# Editing a nanobody against an antibiotic biosynthesis monooxygenase

Target, an antibiotic biosynthesis monooxygenase from the Bacteroidota/Chlorobiota group: MGSPLVRIVRLTLRPDAVDAFREIFEKAAPVIRSSPGCISLELWADARFPNIVTTHSRWENAEALEHYRSSPFFRQTWARTKTLFAAPPFAASHVVAG

Starting nanobody binder: EVQLQASGGGFVQPGGSLRLSCAASGATFSNSAMGWFRQAPGKEREFVSAIDGSEDGPHYYADSVKGRFTISRDNSKNTVYLQMNSLRAEDTATYYCAWTSDDEDFRNYEYWGQGTQVTVSS

The target site includes helical residues (Arg69, Phe74, Arg75, Trp78, Lys82), strand residues (Arg7, Val9, Phe90, Ala91) and the loop from Phe85 to Pro89. Numbering is sequential along each chain, without antibody conventions. All structures and binding changes here are computed predictions, not measurements.

The starting nanobody is the current lead until a candidate improves on it.

## 1. D102M

Problem: What does D102M do in the binder's CDR3?

Solution: The predicted loss is large. Asp102 forms salt bridges with target Arg7 and Arg69, whereas methionine finds no lasting contact. Neighboring binder residues also shift partners, suggesting that the negative charge anchors this loop.

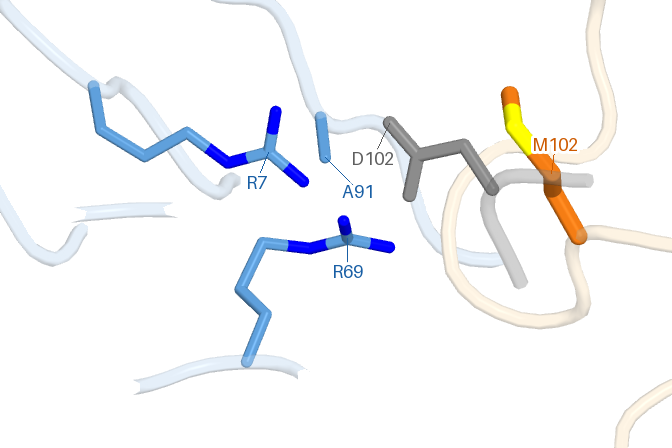
D102M with target Arg7, Arg69 and Ala91; old side chains are gray, new ones orange and target residues blue. In every panel, a dashed line is a polar contact in that particular model; the discussion ignores those that don't recur across predictions.

## 2. E104P, D105I

Problem: How do E104P and D105I fare in CDR3?

Solution: They are predicted to be severely damaging, and no reliable binding pose emerges. In the current lead, Glu104 pairs with target Arg7 and Arg69 and makes a backbone hydrogen bond with Phe90, while Asp105 hydrogen-bonds to Ala91's backbone. Proline lacks both charge and a backbone NH, though either edit could be responsible.

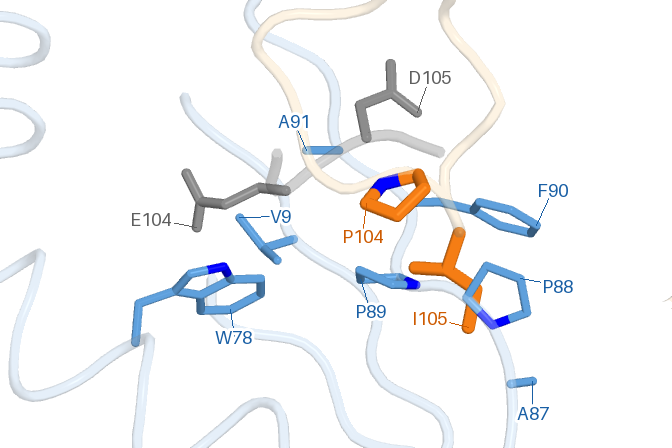
E104P and D105I overlaid on the lead's pose, with target Trp78, Phe90 and Ala91.

## 3. D52R, D102Y, D103E

Problem: What follows from D52R in CDR2 with D102Y and D103E in CDR3?

Solution: The set is predicted to destabilize the complex greatly, leaving its arrangement uncertain. The original aspartates form salt bridges with target Lys82, Arg7, Arg69 and Arg75. Removing negative charge and adding arginine plausibly suits this basic surface poorly.

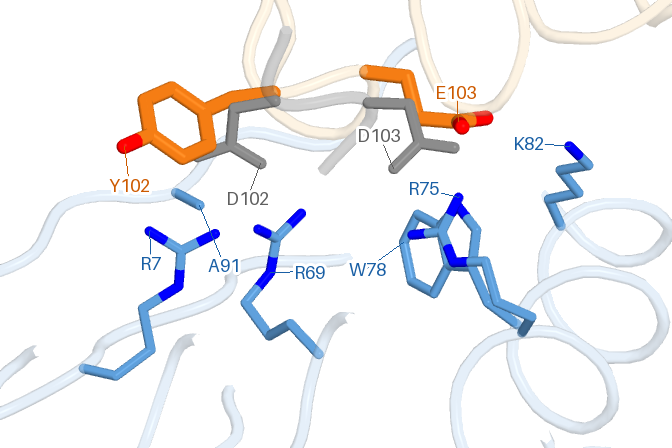
D103E and D102Y overlaid on the lead's pose, with target Arg7, Arg69 and Arg75.

## 4. D105T

Problem: What is the effect of D105T in CDR3?

Solution: It is predicted to be strongly deleterious, with no dependable pose. Asp105 lies against target Ala91 and hydrogen-bonds to its backbone. Threonine is uncharged and branches near the backbone, but the contacts do not reveal which difference matters.

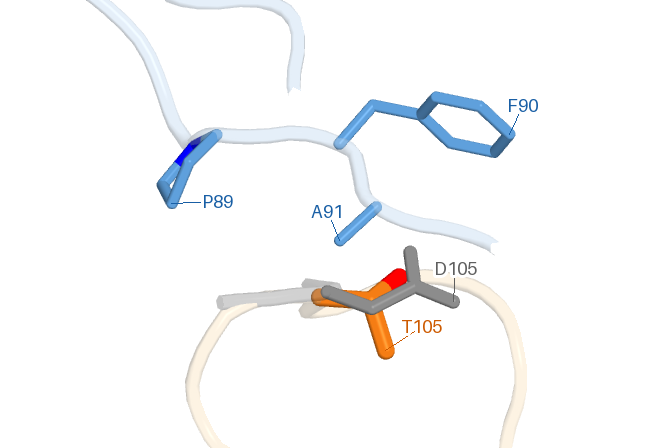
D105T with target Pro89, Phe90 and Ala91.

## 5. N31K, F106W

Problem: How does N31K in CDR1 combine with F106W in CDR3?

Solution: The pair gives a predicted loss. Lys31 still touches target Arg75, but drops asparagine's hydrogen bond and brings like charges together. Trp106 keeps phenylalanine's contacts with target Pro88 and Pro89, so its extra bulk finds no new partner. Neither effect is isolated.

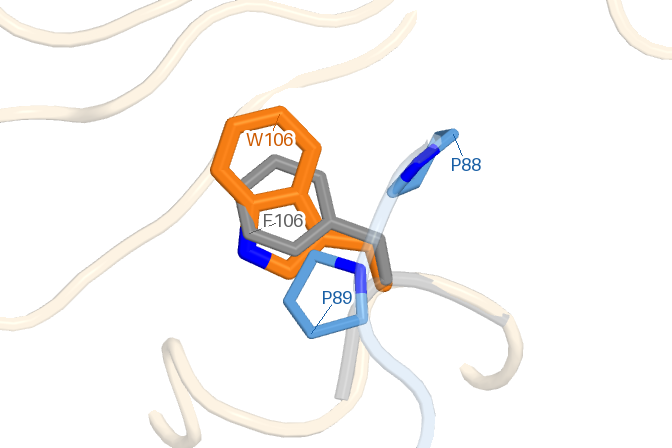
F106W with target Pro88 and Pro89.

## 6. N31V, P58H, D102S

Problem: What happens with N31V, P58H and D102S, one in each CDR?

Solution: A large loss is predicted. Val31 lets go of target Arg75, while His58 keeps proline's contact with Lys82 and adds Thr83. Ser102 only grazes Arg69. Losing Asp102's salt bridges is a likely contributor, given candidate 1.

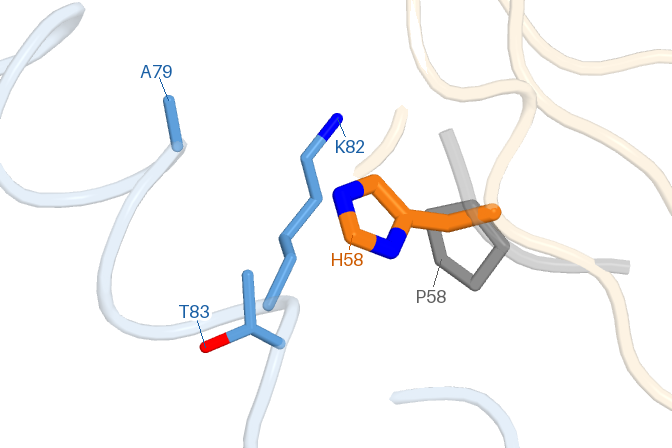
P58H with target Ala79, Lys82 and Thr83.

## 7. N31Y, E104Q, R107Q

Problem: What follows from N31Y in CDR1 with E104Q and R107Q in CDR3?

Solution: The combination is predicted to be advantageous and becomes the current lead. Tyr31 rests against target Arg75 without asparagine's hydrogen bond. Gln104 replaces the salt bridges to Arg7 and Arg69 with hydrogen bonds, stays against Phe74 and Trp78, and adds a backbone bond to Ala91, as binder Asp105 loses its own.

Gln107 keeps contact with target Phe90 while removing a positive charge, which may suit this basic site. No single edit can be credited.

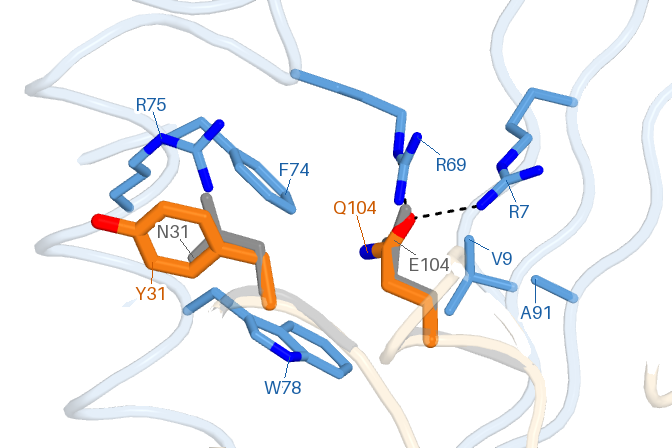
E104Q and N31Y with target Arg7, Arg69, Phe74, Arg75 and Trp78.

## 8. S54I, Q104I, N108K

Problem: How does S54I in CDR2 fare with Q104I and N108K in CDR3?

Solution: They are predicted to be highly damaging, and the binder cannot be placed reliably. Isoleucine side chains cannot reproduce Ser54's hydrogen bond to target Lys82 or Gln104's to Arg7 and Arg69. Lys108 adds positive charge where asparagine only brushes target Phe90. Any of these may contribute.

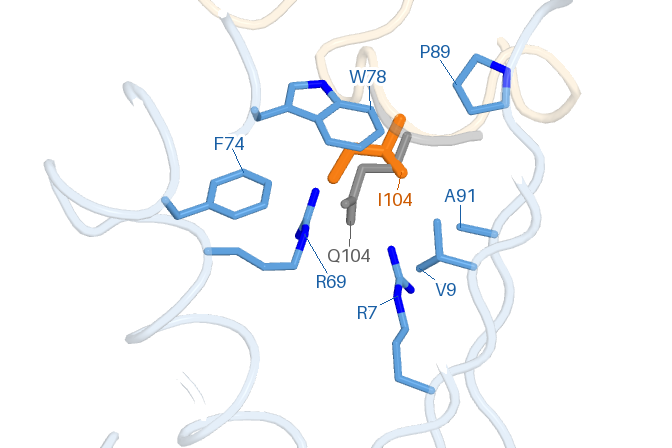
Q104I with target Arg7, Arg69, Phe74 and Trp78.

## 9. F106I

Problem: What does F106I do in CDR3?

Solution: It is predicted to destabilize the complex. Isoleucine retains the packing against target Pro88 and Pro89 and the backbone bond to Pro89, although binder Gln104 loses its backbone bonds to Phe90 and Ala91. Isoleucine's shape may fit less well, but the contacts do not settle the cause.

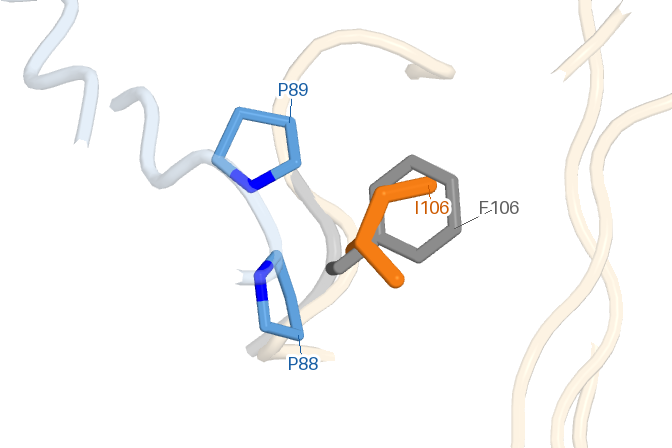
F106I with target Pro88 and Pro89.

## 10. D52Y

Problem: What is the effect of D52Y in CDR2?

Solution: A gain is predicted, making this the current lead. Tyr52 gives up aspartate's salt bridge but still lies against target Lys82, whose hydrogen bond passes from binder Ser54 to the backbone of Asp56. An aromatic ring may cover the lysine's long hydrocarbon stem well enough to outweigh the lost charge pair.

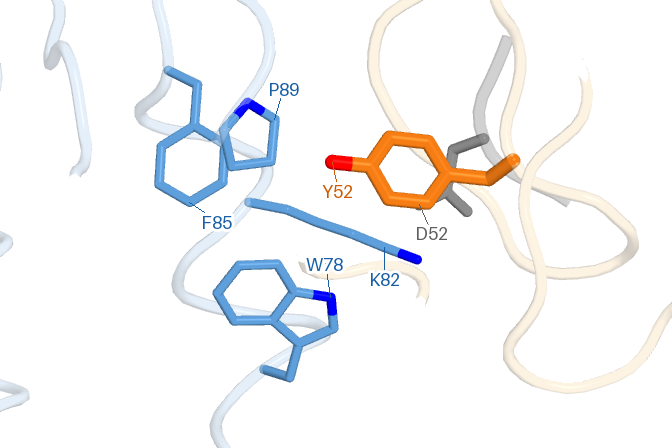
D52Y with target Trp78, Lys82, Phe85 and Pro89.

## 11. D103Y

Problem: How does D103Y fare in CDR3?

Solution: It is predicted to be very deleterious, yielding no trustworthy pose. Asp103 forms a salt bridge with target Arg75, which tyrosine cannot make. The same exchange helps at position 52, so this spot seems to need the charge, a smaller side chain, or both.

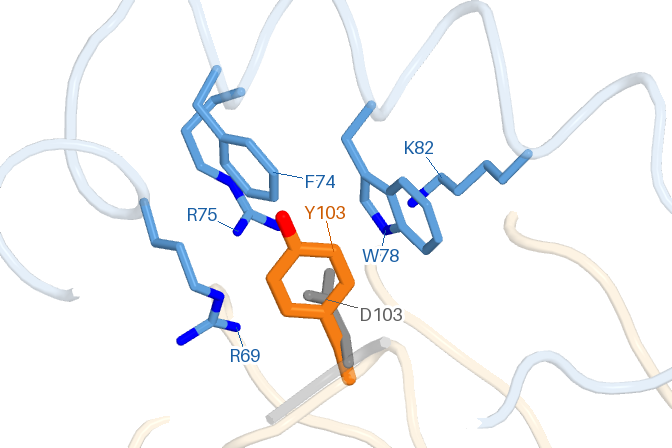
D103Y overlaid on the lead's pose, with target Arg69, Arg75 and Trp78.

## 12. Y52I, D102N, N108F

Problem: What happens with Y52I in CDR2 plus D102N and N108F in CDR3?

Solution: The predicted loss is severe, and the pose is unresolved. The edits remove the ring against target Lys82, neutralize the partner of Arg7 and Arg69, and add bulk near Phe90. Asparagine resembles aspartate in shape, so charge may matter at 102, but the accompanying edits prevent a clean test.

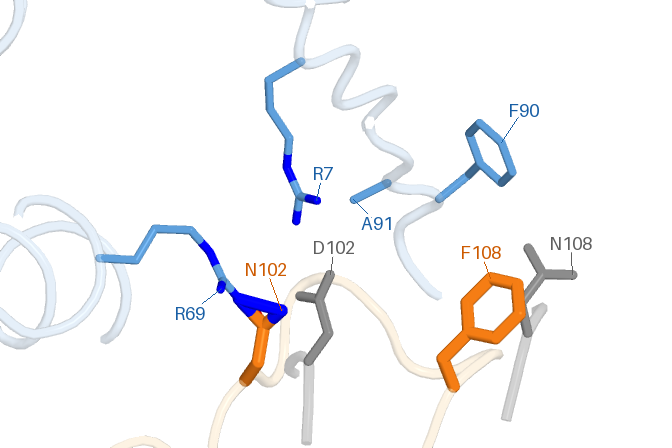
D102N and N108F with target Arg7, Arg69 and Phe90.

## 13. Q104N

Problem: What follows from Q104N in CDR3?

Solution: The edit is predicted to be damaging. Asparagine keeps the hydrogen bonds to target Arg7 and Arg69 and still touches Trp78. However, it loses the current lead's packing against Val9 and Phe74 and the backbone bond to Ala91. Glutamine's extra methylene apparently lets it reach polar and hydrophobic partners together.

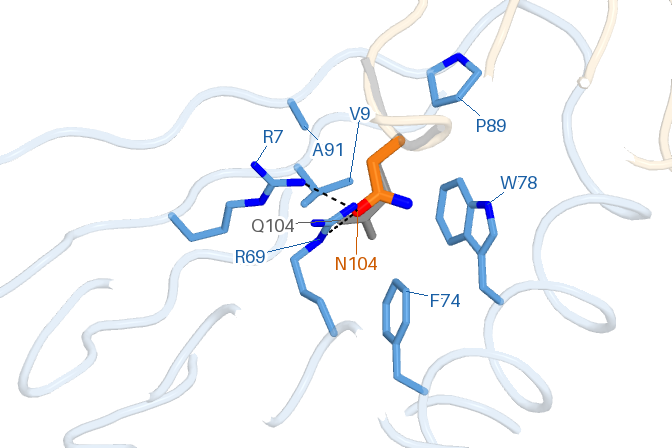
Q104N with target Arg7, Val9, Arg69, Phe74 and Trp78.

## 14. D56Q, Q104I, F106E

Problem: How does D56Q in CDR2 combine with Q104I and F106E in CDR3?

Solution: They are predicted to destabilize the complex sharply, and no convincing pose results. Ile104 again removes the polar partner of target Arg7 and Arg69, while Glu106 puts charge where a ring covers Pro88 and Pro89. Asp56 bonds to target Lys82 through its backbone, so D56Q is harder to judge.

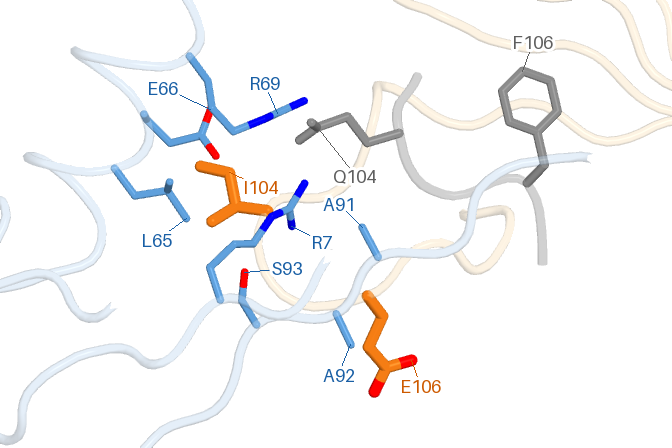
Q104I and F106E overlaid on the lead's pose, with target Arg7, Arg69 and Ala91.

## 15. T100N, F106L

Problem: What do T100N and F106L do in CDR3?

Solution: The pair is predicted to be beneficial and becomes the current lead. Neither residue at 100 contacts the target steadily, and Leu106 preserves phenylalanine's contacts with target Pro88 and Pro89. Elsewhere, binder Tyr52 reaches Pro89, Ser54 regains its bond to Lys82, and Asp56 trades its backbone bond to Lys82 for a salt bridge.

Binder Gln104 loses its backbone bonds, as in candidate 9, so that change alone does not decide the outcome. The gain may be indirect and could come from either edit.

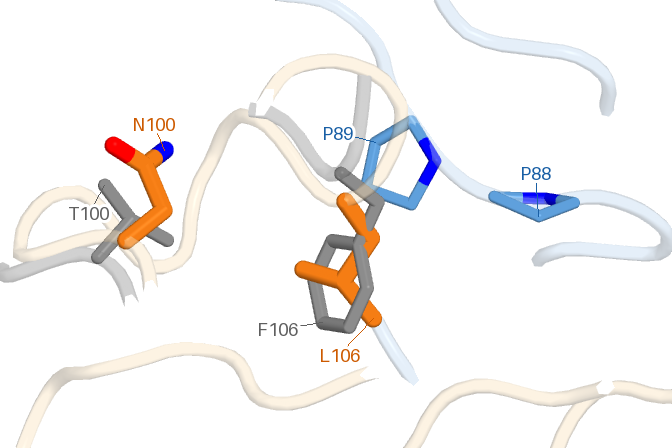
F106L and T100N with target Pro88 and Pro89.

## 16. D105M, N108M

Problem: How do D105M and N108M fare in CDR3?

Solution: They give a large predicted loss. Position 105 shifts from target Phe90 and Ala91 to Ala91 and Ala92, and Met108 settles against Phe90. Meanwhile, binder Gln107 loses its packing on Pro89 and Phe90, and Tyr52 leaves Pro89. The new hydrophobic contacts may displace more useful ones.

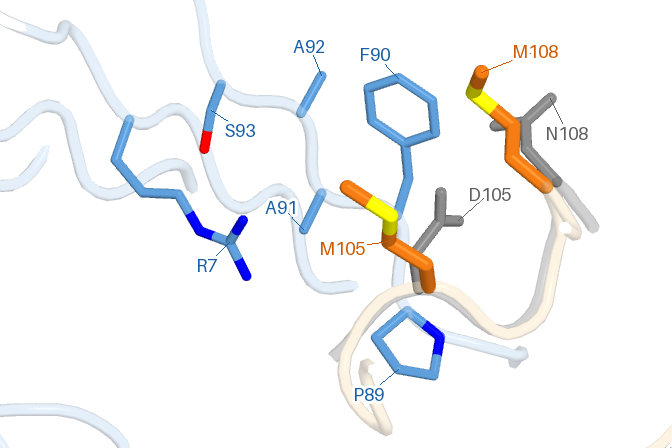
D105M and N108M with target Pro89, Phe90, Ala91 and Ala92.

## 17. G57S, D105S

Problem: What follows from G57S in CDR2 with D105S in CDR3?

Solution: Together they are predicted to be deleterious. Ser57 hydrogen-bonds to target Lys82, which glycine scarcely touches, and Ser105 keeps aspartate's packing while bonding to Ala91's backbone. Yet binder Asp56 loses its salt bridge to Lys82, and Tyr52 loses Pro89. The added hydrogen bonds apparently fail to compensate.

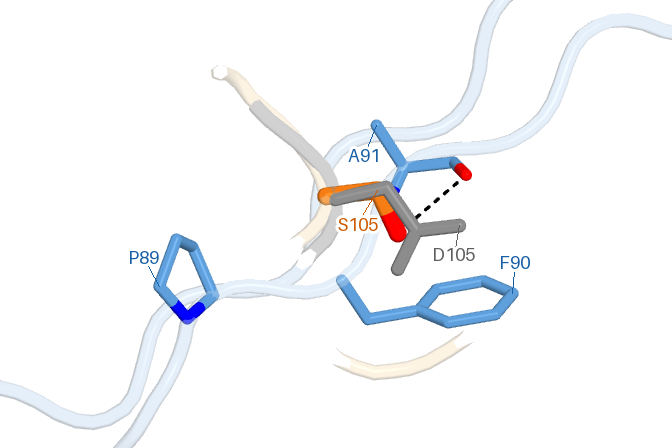
D105S with target Pro89, Phe90 and Ala91.

## What this target wants from a binder

The best design is candidate 15, carrying N31Y, D52Y, T100N, E104Q, F106L and R107Q. It has a confidently modelled interface and a large predicted gain over the start.

Final sequence: EVQLQASGGGFVQPGGSLRLSCAASGATFSYSAMGWFRQAPGKEREFVSAIYGSEDGPHYYADSVKGRFTISRDNSKNTVYLQMNSLRAEDTATYYCAWNSDDQDLQNYEYWGQGTQVTVSS

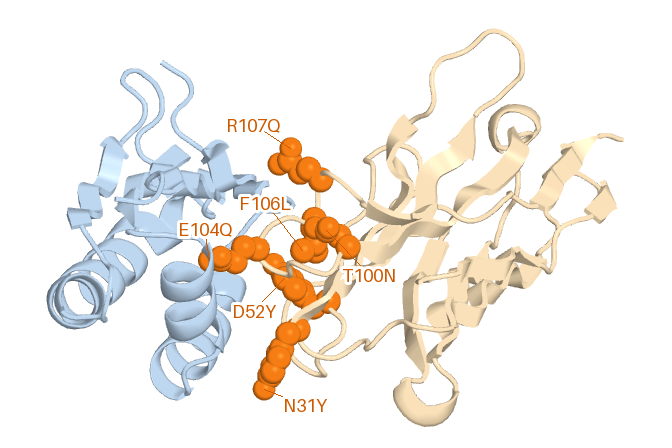
The final complex, with the target pale blue, the binder pale orange and side chains that differ from the start as orange spheres.

The predictions favor a CDR3 with Asp102 facing target Arg7 and Arg69, and Asp103 facing Arg75. Position 104 suits a long polar side chain such as glutamine, which reaches Arg7 and Arg69 while lying against Phe74 and Trp78. Aspartate remains preferred at 105, beside target Phe90 and Ala91.

Target Pro88 and Pro89 favor hydrophobic cover from binder Leu106 and framework Tyr60, with Gln107 alongside. Target Lys82 suits the ring of Tyr52, supported by polar Ser54 and acidic Asp56. Tyr31 covers target Arg75, though it is only tested together with other edits.

The predictions argue against removing the acids at 102, 103 and 105, shortening 104 or making it hydrophobic, and placing isoleucine at 106. Added positive charge also looks unfavorable, though that evidence comes only from combined edits.